# Changing a minibinder against an acyl-ACP thioesterase

The starting design is a helical minibinder of 78 residues, set against strands and loops of an acyl-ACP thioesterase from Gammaproteobacteria.

Target: MNNYHFPIQVVAADIDEMGHVNNARYVNWMQDAATAHWVNITSAQQRSNYLWVVRRHQIDYLRPALMGDALVCQTWVDNCRGALCTRHYRITRGEELLLRAYSQWCMIGNINKQARPMRIPKDIVALFAKAP

Starting design: NNEERKRRLIAKIKEEIELLKALGTPDALQMAEFAEEVLEYAEDIDDDDDEDDYEYVEFLFEQAKENPDGSFLKMLQQ

This is the structural model for those sequences.
């Protein structure tokens, strides 16, 4: 699998009144990591032609992140079938697992800036499956 | 069976297209055009296809039904 590692620095704006990272902030980090991975493995033309919409997230909050933490979000995509695929996420602080998540993504074609349903092209599936 | 599920899904999409056209705003008409593409995709679902095609079409149908103001399409363009 193509595994992507996205660094995260926890800052004051991420922290709620309880002194922990706001649970919604983790979703932003997951989306940032997914975007960075997609940009890393695709061309500008591919990104113009193929759009993604998330259908659902499933998130296990295992340990809280704290002010000043340096985190890594590991993410990869598998189980591409038709227009759907599964993106996986693990957020760690060193060797500690803070969050485990999965999301289902739907591709929408955007060829000539016209939104249309389409299946995930085989060359895109290959980009996600390629070992680093 | 999958043929009956496919026919029922196609009927729902066709009904939604007519509702969007009857609403008649520019955004609803644009959403109707997208829903017509969804209809074409749905008609092309193979009998050997698994649940994924139906989940995808059902998701897109719900976007057309719940977003006659075109907000789903506008979100994609951002």
């Amino acid at each position: 699998m193509n595994n992507y590692h996205f660094p995260i620095q926890v800052v004051a704006a991420d922290i709620d009144e309880m002194g922990h990272v706001n649970n919604a902030r983790y979703v932003n980090w997951m989306q940032d990591a997914a975007t960075a991975h997609w940009v890393n493995i695709t061309s500008a033309q591919q990104r113009s032609n193929y759009l993604w919409v998330v259908r659902r997230h499933q998130i296990d909050y295992l340990r809280p992140a704290l002010m000043g933490d340096a985190l890594v979000c590991q993410t990869w995509v598998d189980n591409c079938r038709g227009a759907l695929c599964t993106r996986h996420y693990r957020i760690t602080r060193g060797e500690e697992l803070l969050l485990r998540a999965y999301s289902q993504w739907c591709m929408i074609g955007n060829i000539n800036k016209q939104a249309r349903p389409m299946r995930i092209p085989k060359d895109i599936v290959a980009l996600f499956a390629k070992a680093p | 069976n999958n043929e009956e599920r496919k026919r029922r899904l196609i009927a729902k999409i066709k009904e939604e297209i007519e509702l969007l056209k009857a609403l008649g705003t520019p955004d609803a008409l644009q959403m109707a055009e997208f829903a017509e593409e969804v209809l074409e995709y749905a008609e092309d679902i193979d009998d050997d296809d698994d649940e994924d095609d139906y989940e995808y079409v059902e998701f897109l149908f719900e976007q057309a039904k719940e977003n006659p103001d075109g907000s789903f399409l506008k979100m994609l363009q951002q």

The binder's helix 2 lies along target A115 to R119. Helix 3 places Y56 and F59 around target C106, with acidic residues facing nearby arginines, and helix 4 rests F72 and L76 against target V53 and I108. All complexes here are modelled, and all binding outcomes are predicted from them rather than measured.

Each round changes the template, the best design so far, beginning with this one.

## Round 1: Y41→F + E51→D + E55→D + F61→Y

Do these changes compromise predicted binding relative to the template? Yes, severely.

The variant has no reliable pose. In the template, binder Y41 lies against target P117, M118 and R119, and binder E55 forms a salt bridge with target R55; positions 51 and 61 make no steady contact. A shorter aspartate might struggle to reach R55, but no single change can be blamed.

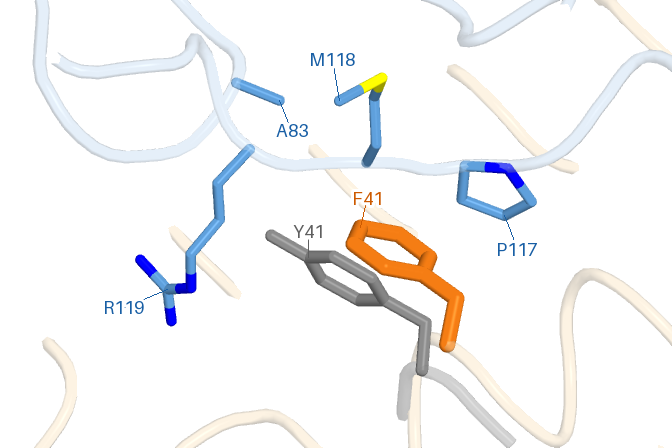
Y41→F laid onto the template's pose near target P117, M118 and R119, with the old side chain gray, the new one orange and the target's residues blue. Throughout, dashed lines are the polar contacts of just the one model drawn; the text goes by what most predictions agree on, which may be fewer bonds.

## Round 2: Y41→F + D53→L + Y56→R + F72→Y

Might this variant be expected to bind more poorly? Yes, far more poorly.

No convincing placement emerges. Leucine cannot keep binder D53's salt bridge to target R119, and tyrosine adds a hydroxyl where binder F72 meets nonpolar target V53 and I108. Binder Y56 sits among target A83, L84, C106 and P117, hydrogen bonding to the M107 and M118 backbone. Arginine plausibly suits this largely nonpolar, arginine-flanked site badly.

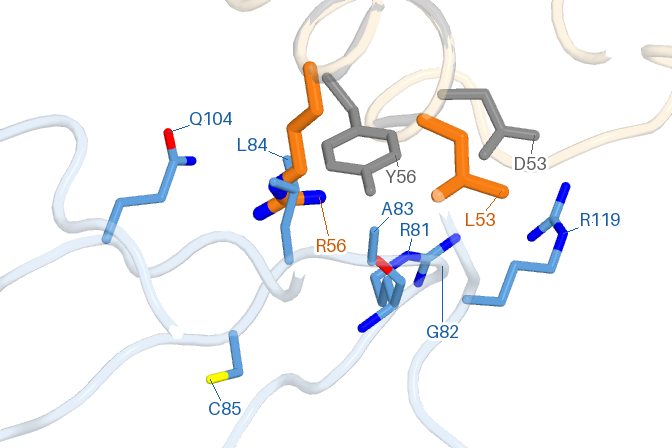
Y56→R and D53→L laid onto the template's pose near target R81, A83, L84 and R119.

## Round 3: F72→M + L76→E

Does this pair confer improved recognition of the target? No, predicted recognition worsens sharply.

Both original residues cover target V53 and I108, and without them the model cannot settle on a pose. Methionine gives up the ring and glutamate brings charge to a greasy patch, so either could loosen helix 4.

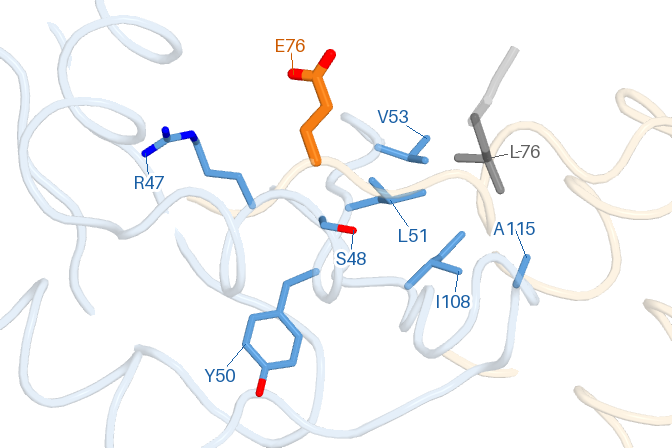
L76→E laid onto the template's pose near target L51, V53 and I108.

## Round 4: A28→S + D52→A

Suppose these changes were present. Would the design become a poorer binder? No, it is predicted to be a better one.

Binder D52 has a salt bridge with target R81. Alanine gives that up but stays against R81 and also touches target L84, while binder Y41 gains a hydrogen bond to target R119. Position 28 makes no steady contact either way. A nonpolar, helix-favoring residue at 52 is the likelier explanation, though it is not tested alone. Both changes enter the template.

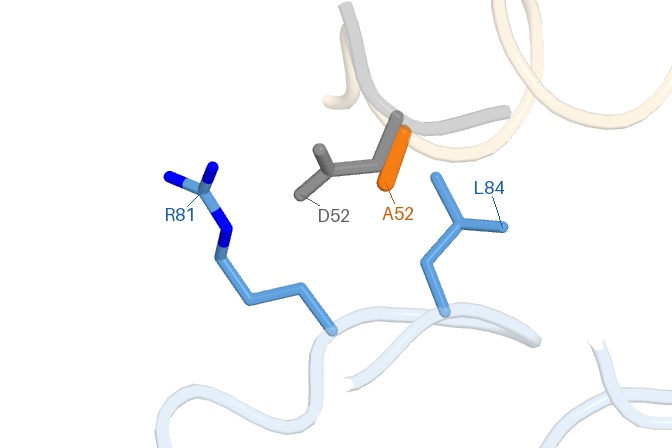
D52→A beside target R81 and L84.

## Round 5: E37→T + Y41→W + A52→L + L60→M

Does this set reduce the binder's predicted affinity? Yes, greatly.

Binder T37 and W41 keep their neighbors but lose, respectively, the salt bridge to target R116 and the hydrogen bond to target R119. Binder L52 still meets target R81 and L84, while position 60 moves from target P117 to I108. Binder F34, V38 and D44 also lose contacts with target R116, P117 and R119, suggesting that helix 2 is displaced, perhaps by the bulky tryptophan.

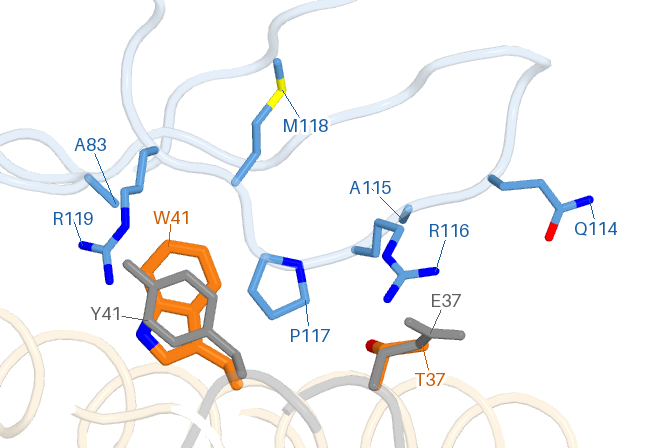
Y41→W and E37→T along target A115 to R119.

## Round 6: E37→K + A52→F

Would these be considered affinity-maturing changes? No, predicted affinity stays about flat.

Lysine trades the salt bridge with target R116 for a nearby like charge, but hydrogen bonds to the target A115 backbone. Phenylalanine meets target R81 and L84, as alanine does. Unless the effects cancel, that salt bridge is dispensable and position 52 has room to spare. The template stays.

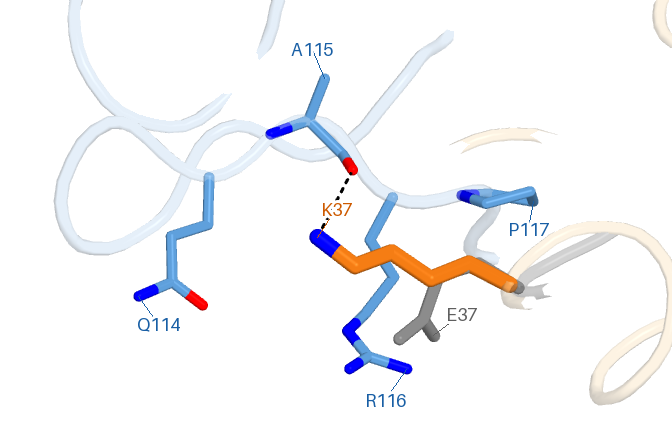
E37→K near target A115, R116 and P117.

## Round 7: F34→L + Y56→K

Does this pair compromise binding? Yes, the predicted loss is large.

No dependable pose remains. Leucine removes binder F34's ring from beside target A115 and R116. Lysine, like arginine earlier, replaces binder Y56's ring and hydroxyl with a flexible positive chain, probably a poor fit between target C106 and P117.

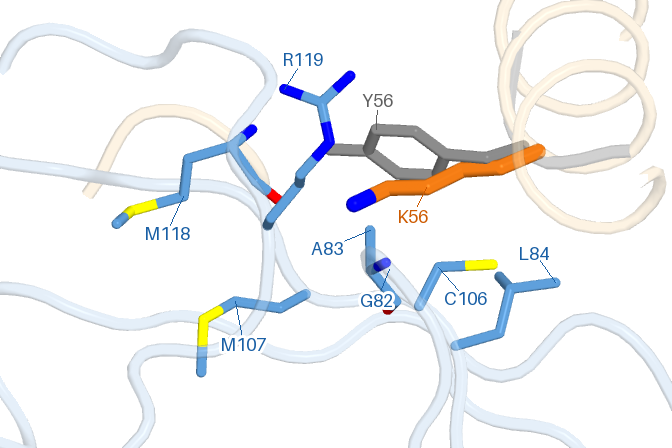
Y56→K laid onto the template's pose near target A83, L84, C106 and M118.

## Round 8: Y41→F + D49→S + A64→V + Q77→L

Might this variant be expected to bind more poorly? No, it should bind better.

Binder F41 loses the hydrogen bond to target R119 but still covers P117, M118 and R119, so the hydroxyl appears unnecessary. Binder Q77 only grazes target K113, whereas leucine nestles against K113 and A115. Binder S49 brushes target R119, and position 64 stays off the interface.

Elsewhere, binder E55 gains a salt bridge to target R81, and binder L60 and L76 reach target I108 and L51, respectively. Wider nonpolar coverage may explain the gain, though no change is isolated. All four enter the template.

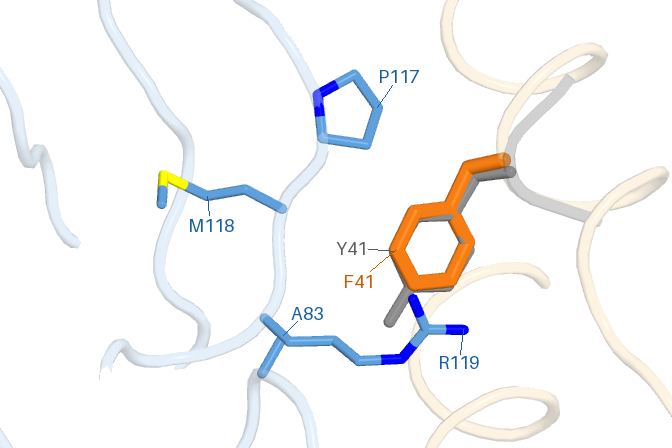
Y41→F against target P117, M118 and R119.

## Round 9: E4→R + I45→L

Does this pair improve recognition? No, predicted recognition is essentially unaffected.

Binder position 4, in helix 1, makes no steady contact with either charge. The loop leucine at 45 just skims target R119. Binder F34 and E37 slip from target P117 and binder E55 loses its bridge to target R81, at little apparent cost. Neither change is kept.

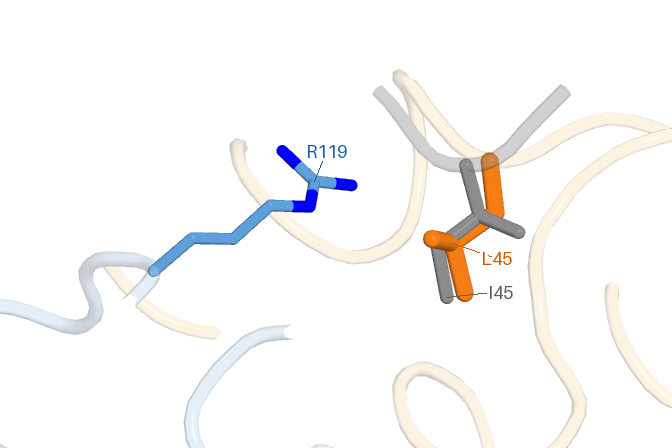
I45→L near target R119.

## Round 10: D44→E + E55→N + F59→W + F72→H

Suppose the template carried these changes. Would it become a poorer binder? Yes, a much poorer one, by prediction.

The pose becomes uncertain. Position 44 keeps the charge that pairs with target R119, but asparagine removes binder E55's charge beside target R55 and R81. Tryptophan may crowd binder F59's site among target V53, R55 and C106, and histidine is more polar than binder F72 against target V53 and I108. Their separate costs are unknown.

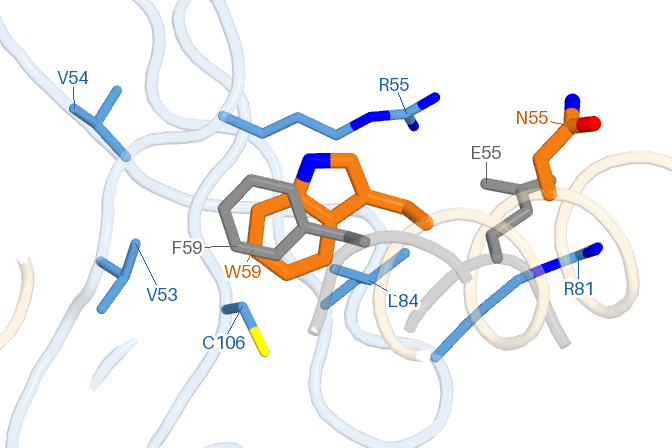
F59→W and E55→N near target V53, R55, R81 and C106.

## Round 11: F34→Q + D44→Y

Does this pair reduce affinity? Yes, predicted affinity falls steeply.

The model finds no trustworthy arrangement. Glutamine puts a polar group where binder F34 lies against target A115 and P117, and tyrosine cannot replace binder D44's salt bridge with target R119. Helix 2 may lose its hold at both places.

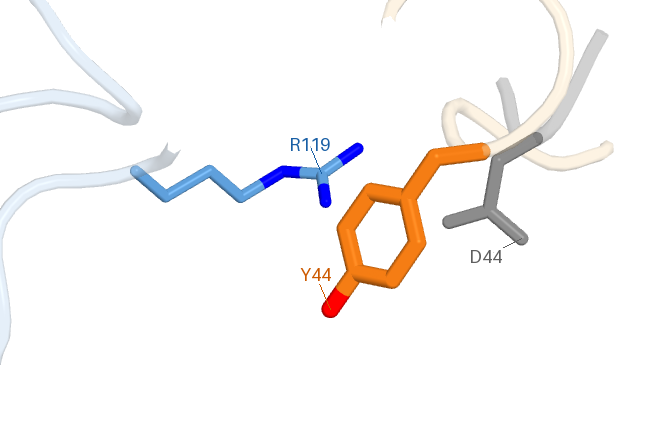
D44→Y laid onto the template's pose near target R119.

## Round 12: E3→A + I45→L

Would these count as affinity-maturing changes? No, computed affinity is about level.

Binder position 3 stays off the interface, and L45 again only brushes target R119. The losses of round 9 recur, while binder F34 reaches target R116 and binder E37 hydrogen bonds to target Q114. These shifts seem to matter little overall, and the template stays.

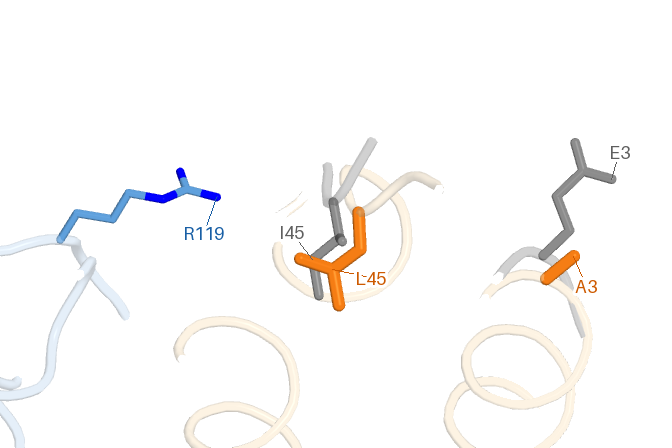
I45→L and E3→A, with target R119 drawn.

## Round 13: D44→E + D53→E + E55→Y + L76→F

Does this set compromise binding relative to the template? Yes, predicted binding is weaker.

Both new glutamates keep their salt bridges to target R119. Tyrosine leans on target R55 but forfeits binder E55's bridges to R55 and R81 and its contact with L84. Position 76 exchanges target L51 and I108 for V53, and binder L60 also leaves I108. Lost charge pairing and thinner nonpolar coverage are both plausible causes.

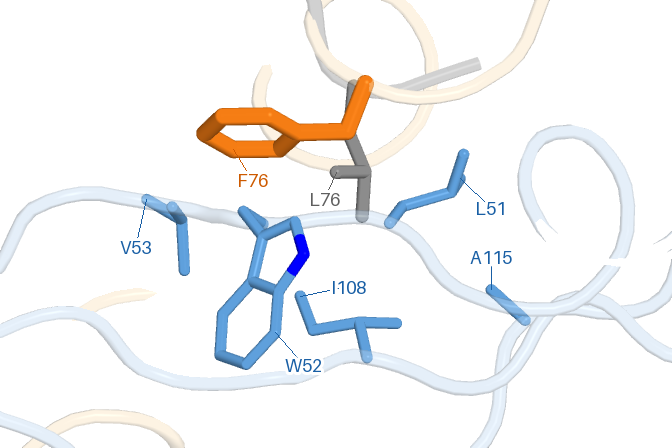
L76→F near target L51, V53 and I108.

## Round 14: E33→D + F41→E + Y56→G + L76→I

Might this variant be expected to bind more poorly? Yes, much poorer binding is expected.

Glycine strips away binder Y56's hydrogen bonds and packing, leaving a faint touch on target L84. Position 41 keeps target P117 but loses M118 and R119. Position 76 swaps target L51 for V53, and position 33 has no steady contact. Removing both aromatic rings probably hollows out the interface.

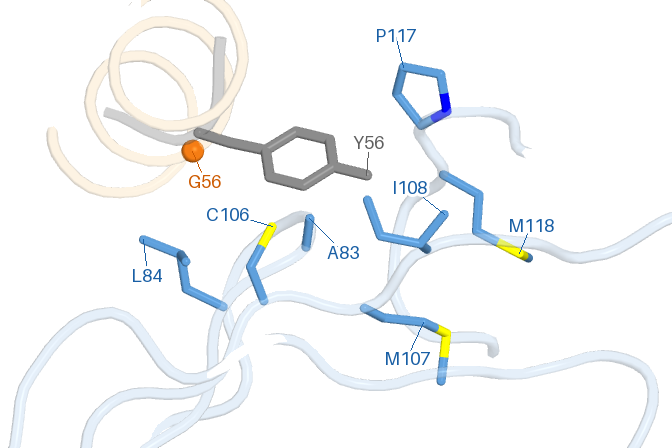
Y56→G near target A83, L84, C106 and P117.

## Round 15: E33→Y + F72→L

Does this pair confer improved recognition? No, recognition is predicted to worsen.

Binder Y33 gains packing and a hydrogen bond with target Q114. However, leucine at 72 loses phenylalanine's contacts with target V53 and I108, and binder L76 shifts off I108. The new contact at the edge apparently cannot make up for uncovering this patch.

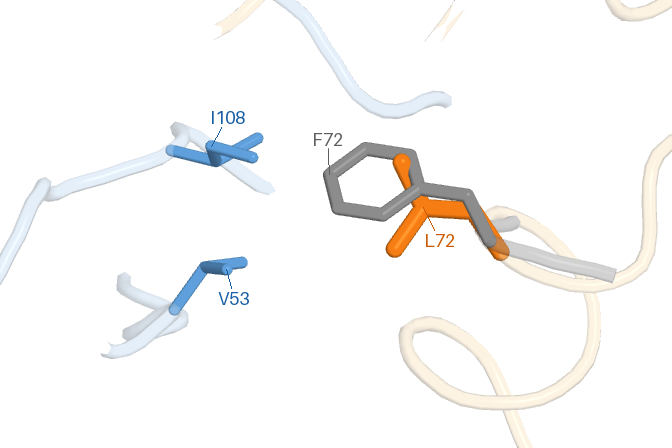
F72→L near target V53 and I108.

## Round 16: Y56→L + F59→Q

Suppose this pair were present. Would the design bind more poorly? Yes, the prediction is far poorer.

Binder L56 retains target A83 and C106 but loses L84, P117 and the backbone hydrogen bonds. Binder Q59 hydrogen bonds to target R55 but gives up V53 and C106. Smaller side chains seem unable to fill the space these rings occupy.

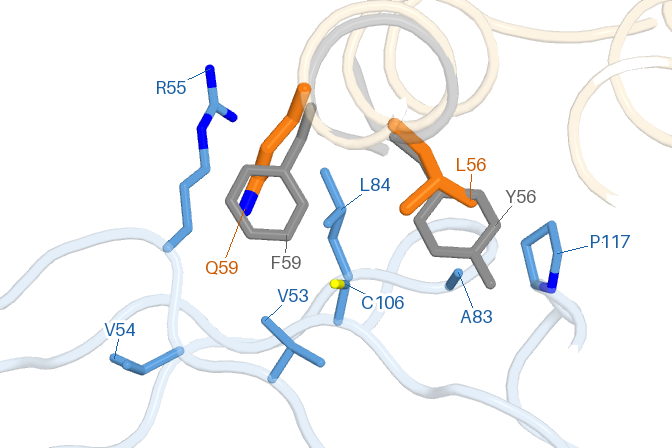
Y56→L and F59→Q near target V53, R55, A83 and C106.

## The resulting design

The best design comes from round 8 and carries A28→S + Y41→F + D49→S + D52→A + A64→V + Q77→L. It has a confidently modelled interface and is predicted to bind better than the start.

Final design: NNEERKRRLIAKIKEEIELLKALGTPDSLQMAEFAEEVLEFAEDIDDDSDEADYEYVEFLFEQVKENPDGSFLKMLLQ

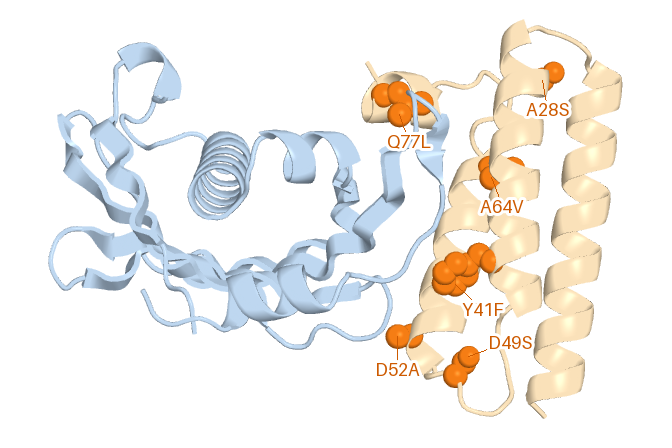
The whole final complex, with the target pale blue, the binder pale orange and side chains that differ from the start as orange spheres.

## What this target wants

The predictions favor an aromatic center bordered by acids, although changes always come in groups, so each preference is an inference. Binder Y56 supplies both packing and hydrogen bonds to the target backbone, and every variant replacing it fares far worse. The favored designs keep phenylalanine at 59 and 72 over target V53, C106 and I108, and at 34 and 41 along target A115 to R119. Leucines at 60, 76 and 77 extend the nonpolar surface, and alanine suffices at 52.

Around the edge, the predictions favor acids at binder 44 and 53 for target R119, and glutamate at 55 for target R55 and R81. Not every salt bridge appears necessary, since those from binder 37 and 52 are lost in variants that hold level or improve. The changes to avoid are those that shrink the central rings, put charge on the nonpolar patches, or trade central packing for hydrogen bonds at the rim.